Target, a GatB/YqeY domain-containing protein from Thermodesulfobacteriota: MNIQELRKTMMLAKKNDPEKSTVLGMLLDAAQKLAKADGNRQAEEKDILAAAKRELKMAHQSIDAGIDVGNTVAILEVFIPRTKGVEETQSIVDALIAKLPEKNPKLMGQVMGKLKKEYGDELDMGITSQMVKNGLMGTENG

Starting binder, an 80-residue minibinder: SSEEEEEEKEILKEMKKMNKIIKKGLGPKQYEYLYQYLQHLLKKFKEDTKIHNVIRFLIRLLIIAWKKFEEEEEKKKKKQ

Structure prediction before any mutation:
Amino acid sequence: MNIQELRKTMMLAKKNDPEKSTVLGMLLDAAQKLAKADGNRQAEEKDILAAAKRELKMAHQSIDAGIDVGNTVAILEVFIPRTKGVEETQSIVDALIAKLPEKNPKLMGQVMGKLKKEYGDELDMGITSQMVKNGLMGTENG
Amino acid sequence: SSEEEEEEKEILKEMKKMNKIIKKGLGPKQYEYLYQYLQHLLKKFKEDTKIHNVIRFLIRLLIIAWKKFEEEEEKKKKKQ
């Protein structure tokens, strides 16, 4: 979604979903501030993505503190590329580890580097890193 | 754990109380007073810390509630 589409979406929500309109307005402002700080350029789609990630971090930290964040997470997640599910992520990780000459925890960085290079933001790196660690260390079940 | 960790817990507990107050609703002048208070409190904490981010988020919730309050007051005037 580009800046013009974001502004249009924000304006369309103004009457029927004021929470959404306010969250999107703050997202737009945050994206514009990032672009201004980066050489005073116009905000781009990458700035919306970066701003959305920062805003989601704040929302999750607020949830941890017991704050009711309403629909903020759902509104902002639209701007984040969807990551693959747990089952698909496990399959990808298992396939990569099976290609290794050995299952050695010292290969953790190399495996994570390959996954990042090939899949980028399509994988949840928190979940992925745990799956890789378990696969390289041979974690016992039970 | 550090004395700083215990202070953080107390501040987060107060932010949770303020969240409940905002959800319950405020009197007409209280929205601006709470906004000014939270803005002042925000300046006491470094950017990109958990406390700072929680306060920033609470200010956003306050703004949303404030706008909703103003919209409801406008509807009441139109029904007179």

The site lay on a helical face of the target, spanning P18 to M26, R54 to A65, and the loop from G66 to V69 that leads to T72. The binder met it mainly with helix 3, while helix 1 lay beside the loop. Nothing here was tested at the bench: all structures and all effects on binding came from computation. Each variant was built on the working design, the best one so far, and compared with it.

N19Y altered a binder residue in helix 1 that rested against target I67 and hydrogen-bonded to the backbone of target D68. The variant was predicted to weaken binding. It could not be placed reliably on the target, perhaps because tyrosine was too long for the space beside the loop.

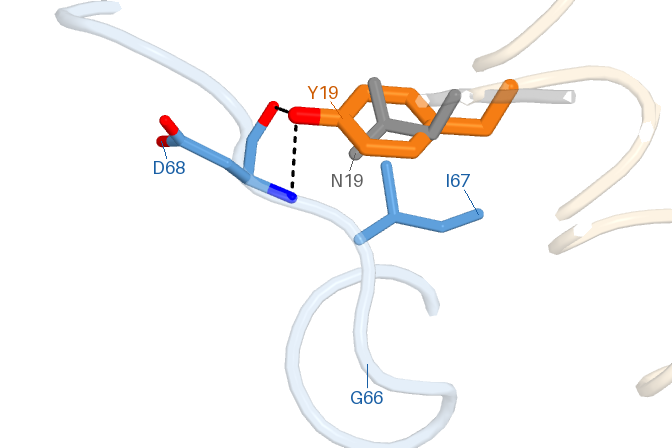
N19Y near target G66, I67 and D68, with the old side chain in gray, the new one in orange and target residues in blue. These views use one predicted model apiece and draw its polar contacts as dashes; only those that persist from model to model count as bonds in the text.

K67D reversed the charge of a helix 3 lysine that only grazed target T22. Predicted binding was essentially unchanged, and the mutation was set aside. The aspartate found no lasting partner, suggesting that little depended on this position in the starting design.

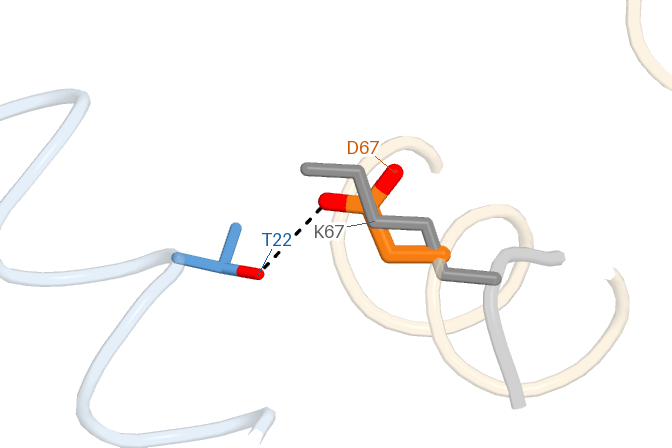
K67D beside target T22.

D48E lengthened an acidic residue in a binder loop, at the edge of contact with target R54. The score hardly moved, so D48 stayed. Glutamate did form a salt bridge with R54, but exposed charge pairs compete with water and often add little.

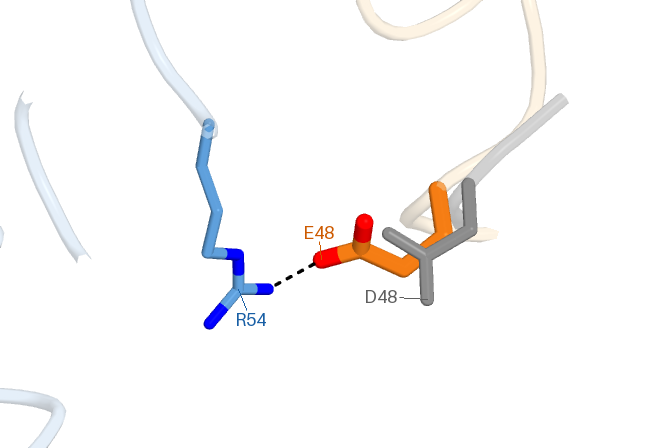
D48E beside target R54.

R60Q+K67D+E71I changed three residues along helix 3. R60 had lain against target M26 and formed a salt bridge with target E55, while K67 and E71 brushed target T22 and P18, respectively. The combination was predicted to boost binding greatly and became the working design. Q60 kept the M26 contact and hydrogen-bonded to target T72, I71 settled against target K15 and P18, and D67 remained marginal. Binder I63 and K68 also gained contacts with target T22 and P18. A new hydrogen bond and more nonpolar contact plausibly helped, but this variant alone could not divide the credit.

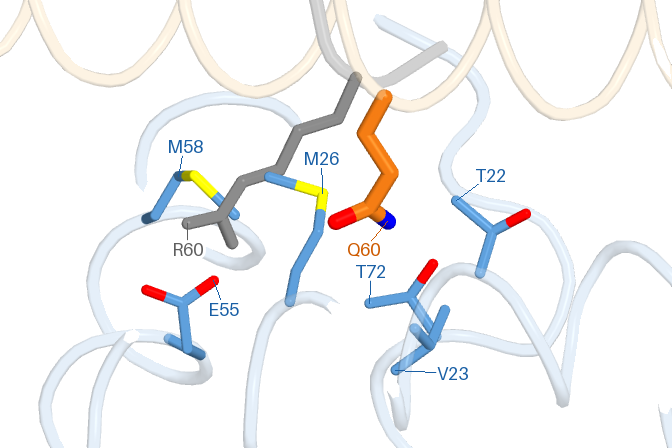
R60Q among target T22, V23, M26, E55, M58 and T72.

K16I+K23M+K68M made three binder lysines hydrophobic. K16 had touched target A65, K23 had paired with target D68, and K68 had leaned on target P18. The modelled interaction got much weaker, and no trustworthy complex emerged. Removing the K23 salt bridge was one possible cause, though any of the three mutations could have been responsible.

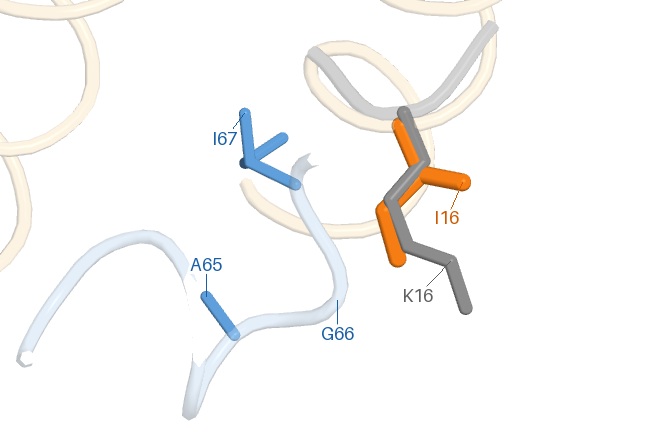
K16I near target A65, G66 and I67.

Q60R restored the original arginine in place of the glutamine that contacted target M26 and T72. This was a far poorer predicted binder. Arginine regained the salt bridge with target E55 but gave up the T72 hydrogen bond, and binder I71 lost touch with target K15. Because only one mutation was undone, the result showed that Q60 mattered in this background, probably because a shorter, neutral amide suited the spot.

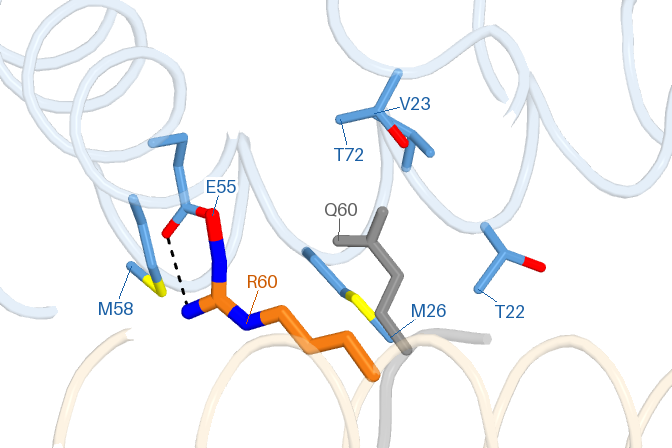
Q60R among target T22, V23, M26, E55, M58 and T72.

K50D put a negative charge where a helix 3 lysine had rested on target Q61. It was predicted to diminish binding sharply, and the binder's placement became uncertain. Repulsion from nearby target D64 could have contributed, as could the loss of lysine's long reach.

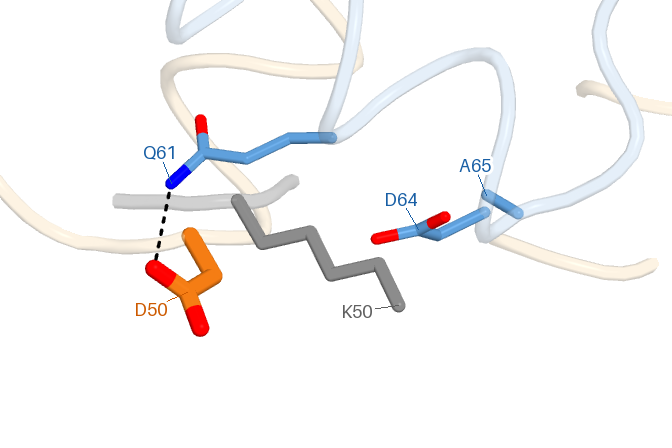
K50D near target Q61, D64 and A65.

K78M removed a positive charge at the end of helix 3 that had sat close to another, target K15. The variant was inferior by the score. Methionine made no steady target contact, and binder F57 lost its contact with target M58. Relieving a like-charge pair might have been expected to help, and the contacts did not clearly explain the result.

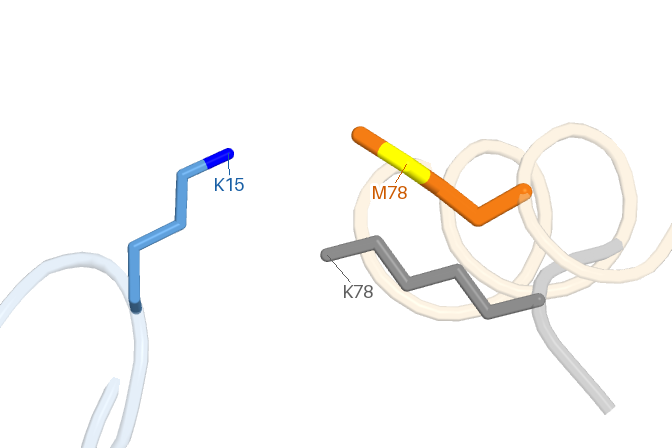
K78M beside target K15.

K16F placed an aromatic ring in helix 1, where lysine had touched target A65. The modelled interaction was about as strong as before, and K16 was retained. The ring lay on target G66 instead, apparently trading one peripheral contact for another.

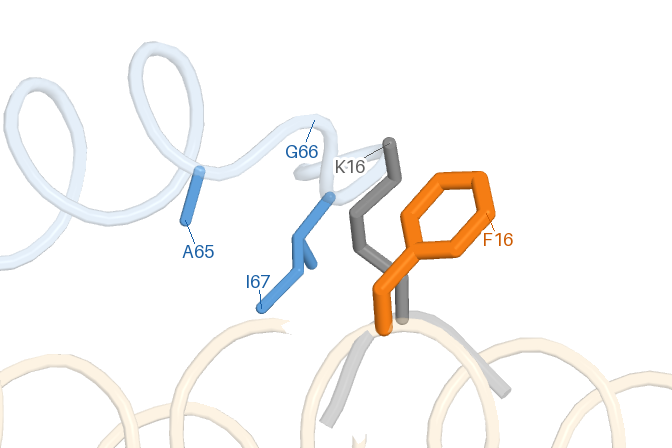
K16F near target A65, G66 and I67.

F57W enlarged the binder's central aromatic residue, which was surrounded by target M58, A59, S62, I67, V69 and T72. Predicted binding weakened severely. The model gave no dependable arrangement of the two proteins, suggesting that this largely nonpolar pocket had no room for a double ring.

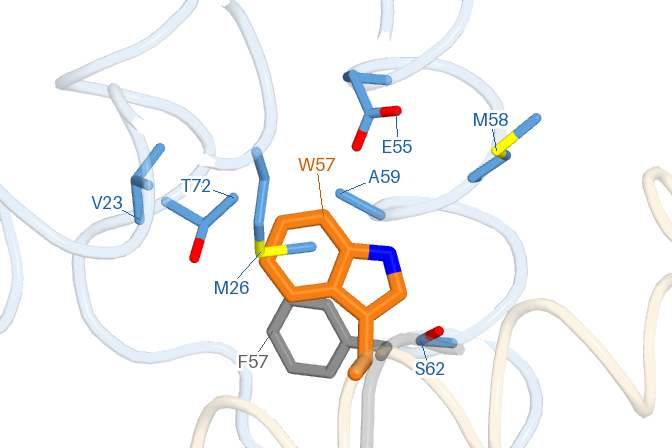
F57W among target V23, M26, E55, M58, A59, S62 and T72.

F57G took the side chain out of that same pocket altogether. This variant was far inferior by the score. Glycine only skimmed target M58 and S62, and binder I71 came away from target K15. The pocket evidently needed filling, and glycine's flexibility may also have destabilized the helix.

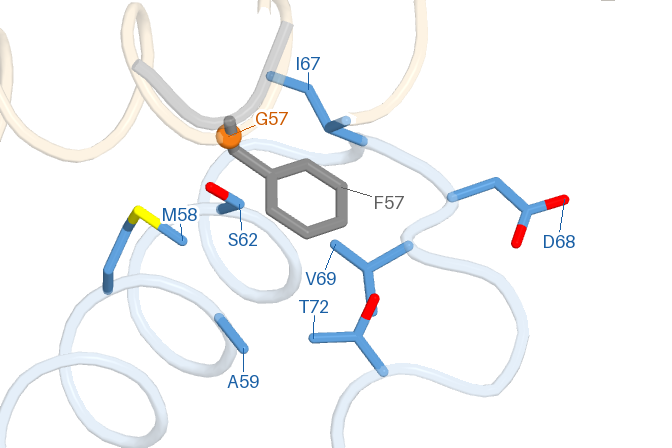
F57G among target M58, A59, S62, I67, D68, V69 and T72.

N19H changed the helix 1 asparagine, which at this stage simply lay against target I67. It was predicted to strengthen binding and joined the working design. Histidine touched both I67 and D68 of the target loop. Its compact polar ring probably offered more surface than asparagine without the bulk of tyrosine.

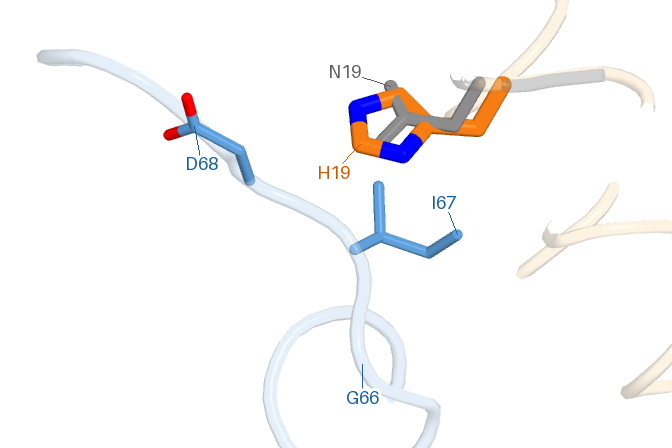
N19H near target G66, I67 and D68.

R56F replaced a helix 3 arginine that formed a salt bridge with target E55 and lay along target M58. The result was a much poorer predicted binder. Phenylalanine contacted target M26, E55 and M58, but the salt bridge was gone, and binder K50, F57 and I71 each lost a contact while others formed elsewhere. Arginine likely suited this mixed surface because it offered both a nonpolar stem and a charged tip.

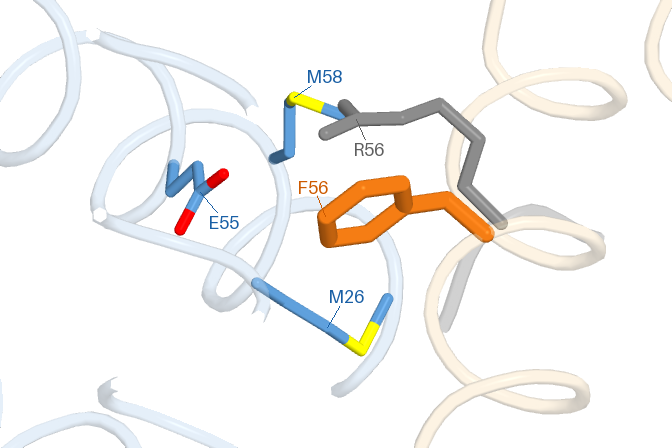
R56F near target M26, E55 and M58.

N53Q+I64V+D67N made three conservative changes in helix 3. N53 had touched target M58 and hydrogen-bonded to target Q61, I64 had covered target E19 and T22, and D67 had by now acquired a hydrogen bond to T22. Together the mutations were predicted to diminish binding greatly, and the complex could no longer be modelled with confidence. Small changes in length or charge may have disturbed several contacts at once, but their separate effects were unknown.

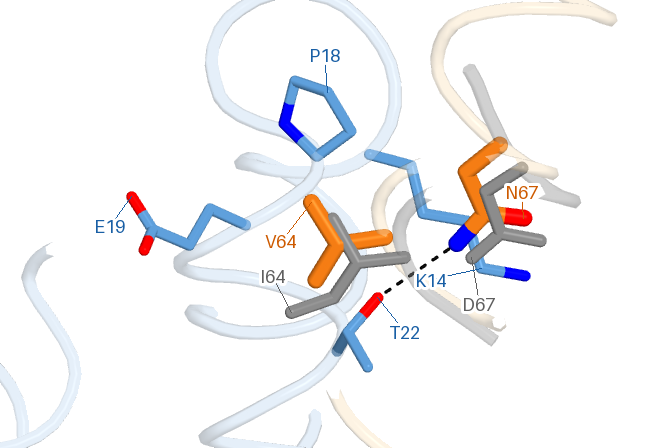
I64V and D67N near target K14, P18, E19 and T22.

L12W+V54Q+I63T altered three hydrophobic binder residues. L12 had just reached target A65, V54 had lightly touched target Q61, S62, A65 and I67, and I63 had rested on target T22. The modelled interaction became far weaker, with no convincing binding mode. Added bulk at 12 or new polarity at 54 and 63 could have upset the interface or the binder's own fold.

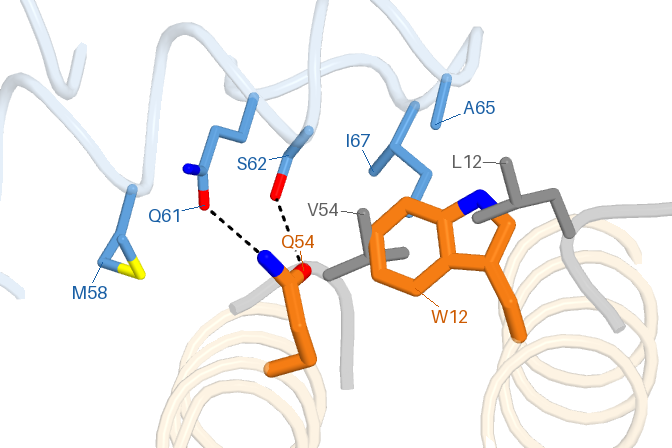
V54Q and L12W near target M58, Q61, S62, A65 and I67.

L58W enlarged a helix 3 leucine that sat against target I67. It was predicted to weaken binding substantially. Tryptophan held no stable target contact, and the binder shifted, gaining other contacts but losing the salt bridges from its K23 to target D68 and its D48 to target K57. The larger ring probably did not fit the original arrangement.

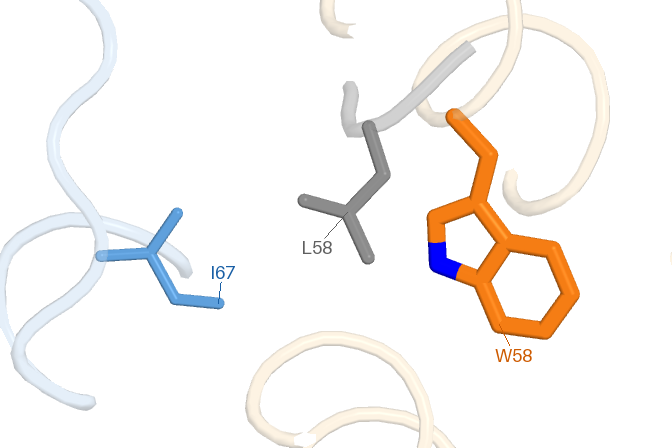
L58W beside target I67.

I64A trimmed the helix 3 isoleucine that covered target E19 and T22. By the score, the variant was much inferior. Alanine scarcely reached T22, binder F57 and Q60 both lost target T72, and binder K68 left target P18. Although new contacts appeared around binder K50, the isoleucine seemed to have held this stretch of helix in position.

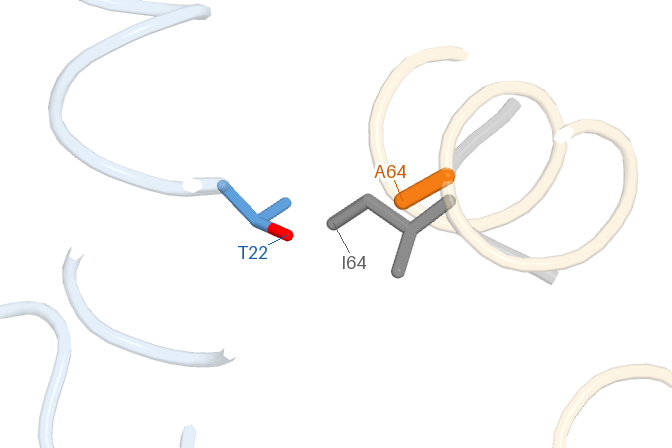
I64A beside target T22, with the old binder superimposed on the new pose.

F57I put a branched aliphatic side chain in the central pocket, where phenylalanine was then touching target M58, S62, I67, V69 and T72. This gave a better predicted binder and was carried forward. Isoleucine contacted target M58, A59 and S62, and binder L61 now reached target V69, although binder D48, K50 and I71 each lost a contact. With tryptophan and glycine both disfavored, a medium-sized hydrophobic residue seemed to fill the pocket while letting its neighbor approach.

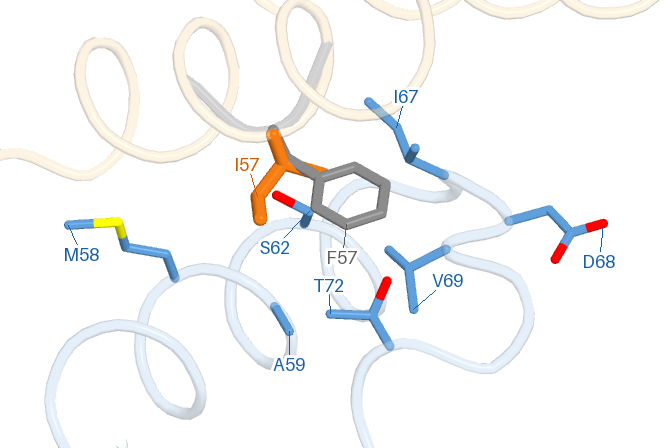
F57I among target M58, A59, S62, I67, D68, V69 and T72.

Q60K introduced a positive charge in place of the glutamine that lay on target M26 and hydrogen-bonded to target T72. The modelled interaction got much weaker. Like arginine, lysine kept the M26 contact and paired with target E55 instead of T72. The two results suggested that the neutral hydrogen bond was worth more here than a salt bridge.

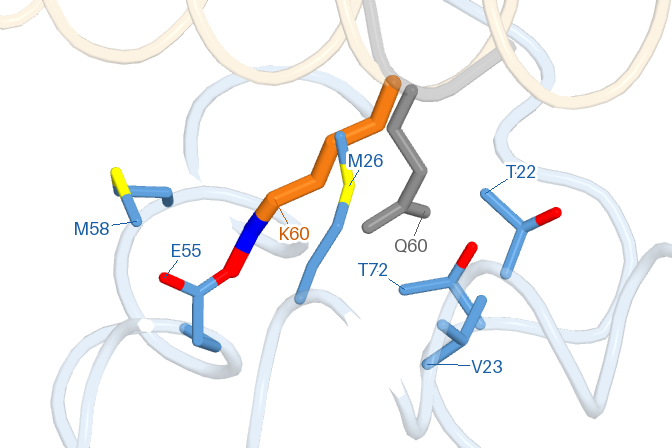
Q60K among target T22, V23, M26, E55, M58 and T72.

The best design overall carried N19H+F57I+R60Q+K67D+E71I. It had a confidently modelled interface and was a far better predicted binder than the starting design.

Final binder: SSEEEEEEKEILKEMKKMHKIIKKGLGPKQYEYLYQYLQHLLKKFKEDTKIHNVIRILIQLLIIAWDKFEIEEEKKKKKQ

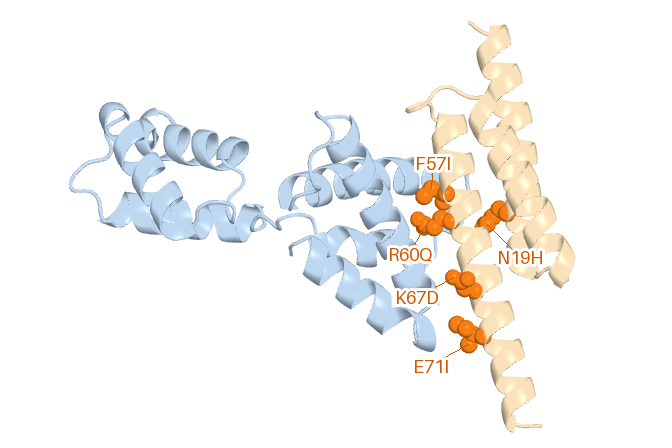
The final complex, with the target in pale blue, the binder in pale orange and side chains that differ from the start as orange spheres.

The predictions favored a binder that laid closely fitting hydrophobic side chains along helix 3. Isoleucine was the best residue tried at binder position 57, against target M58, A59 and S62, with binder L58 and L61 covering target I67 and V69. Position 64 needed enough bulk to cover target E19 and T22. Binder I71 on target P18 and D67 on target T22 extended the interface, though neither was shown to help by itself.

Among polar contacts, the predictions favored neutral glutamine at binder position 60, reaching target T72, arginine at 56, paired with target E55, and a compact histidine at 19, against the target's I67 and D68. Binder N53 and K23 also kept their links to target Q61 and D68, but were never mutated alone. The changes to avoid were large aromatics at binder positions 19, 56 and 58, tryptophan at 57, very small residues at 57 or 64, a positive charge at 60, aspartate at 50 and methionine at 78. A new salt bridge was not enough in itself to improve predicted binding, and side-chain fit appeared to matter more.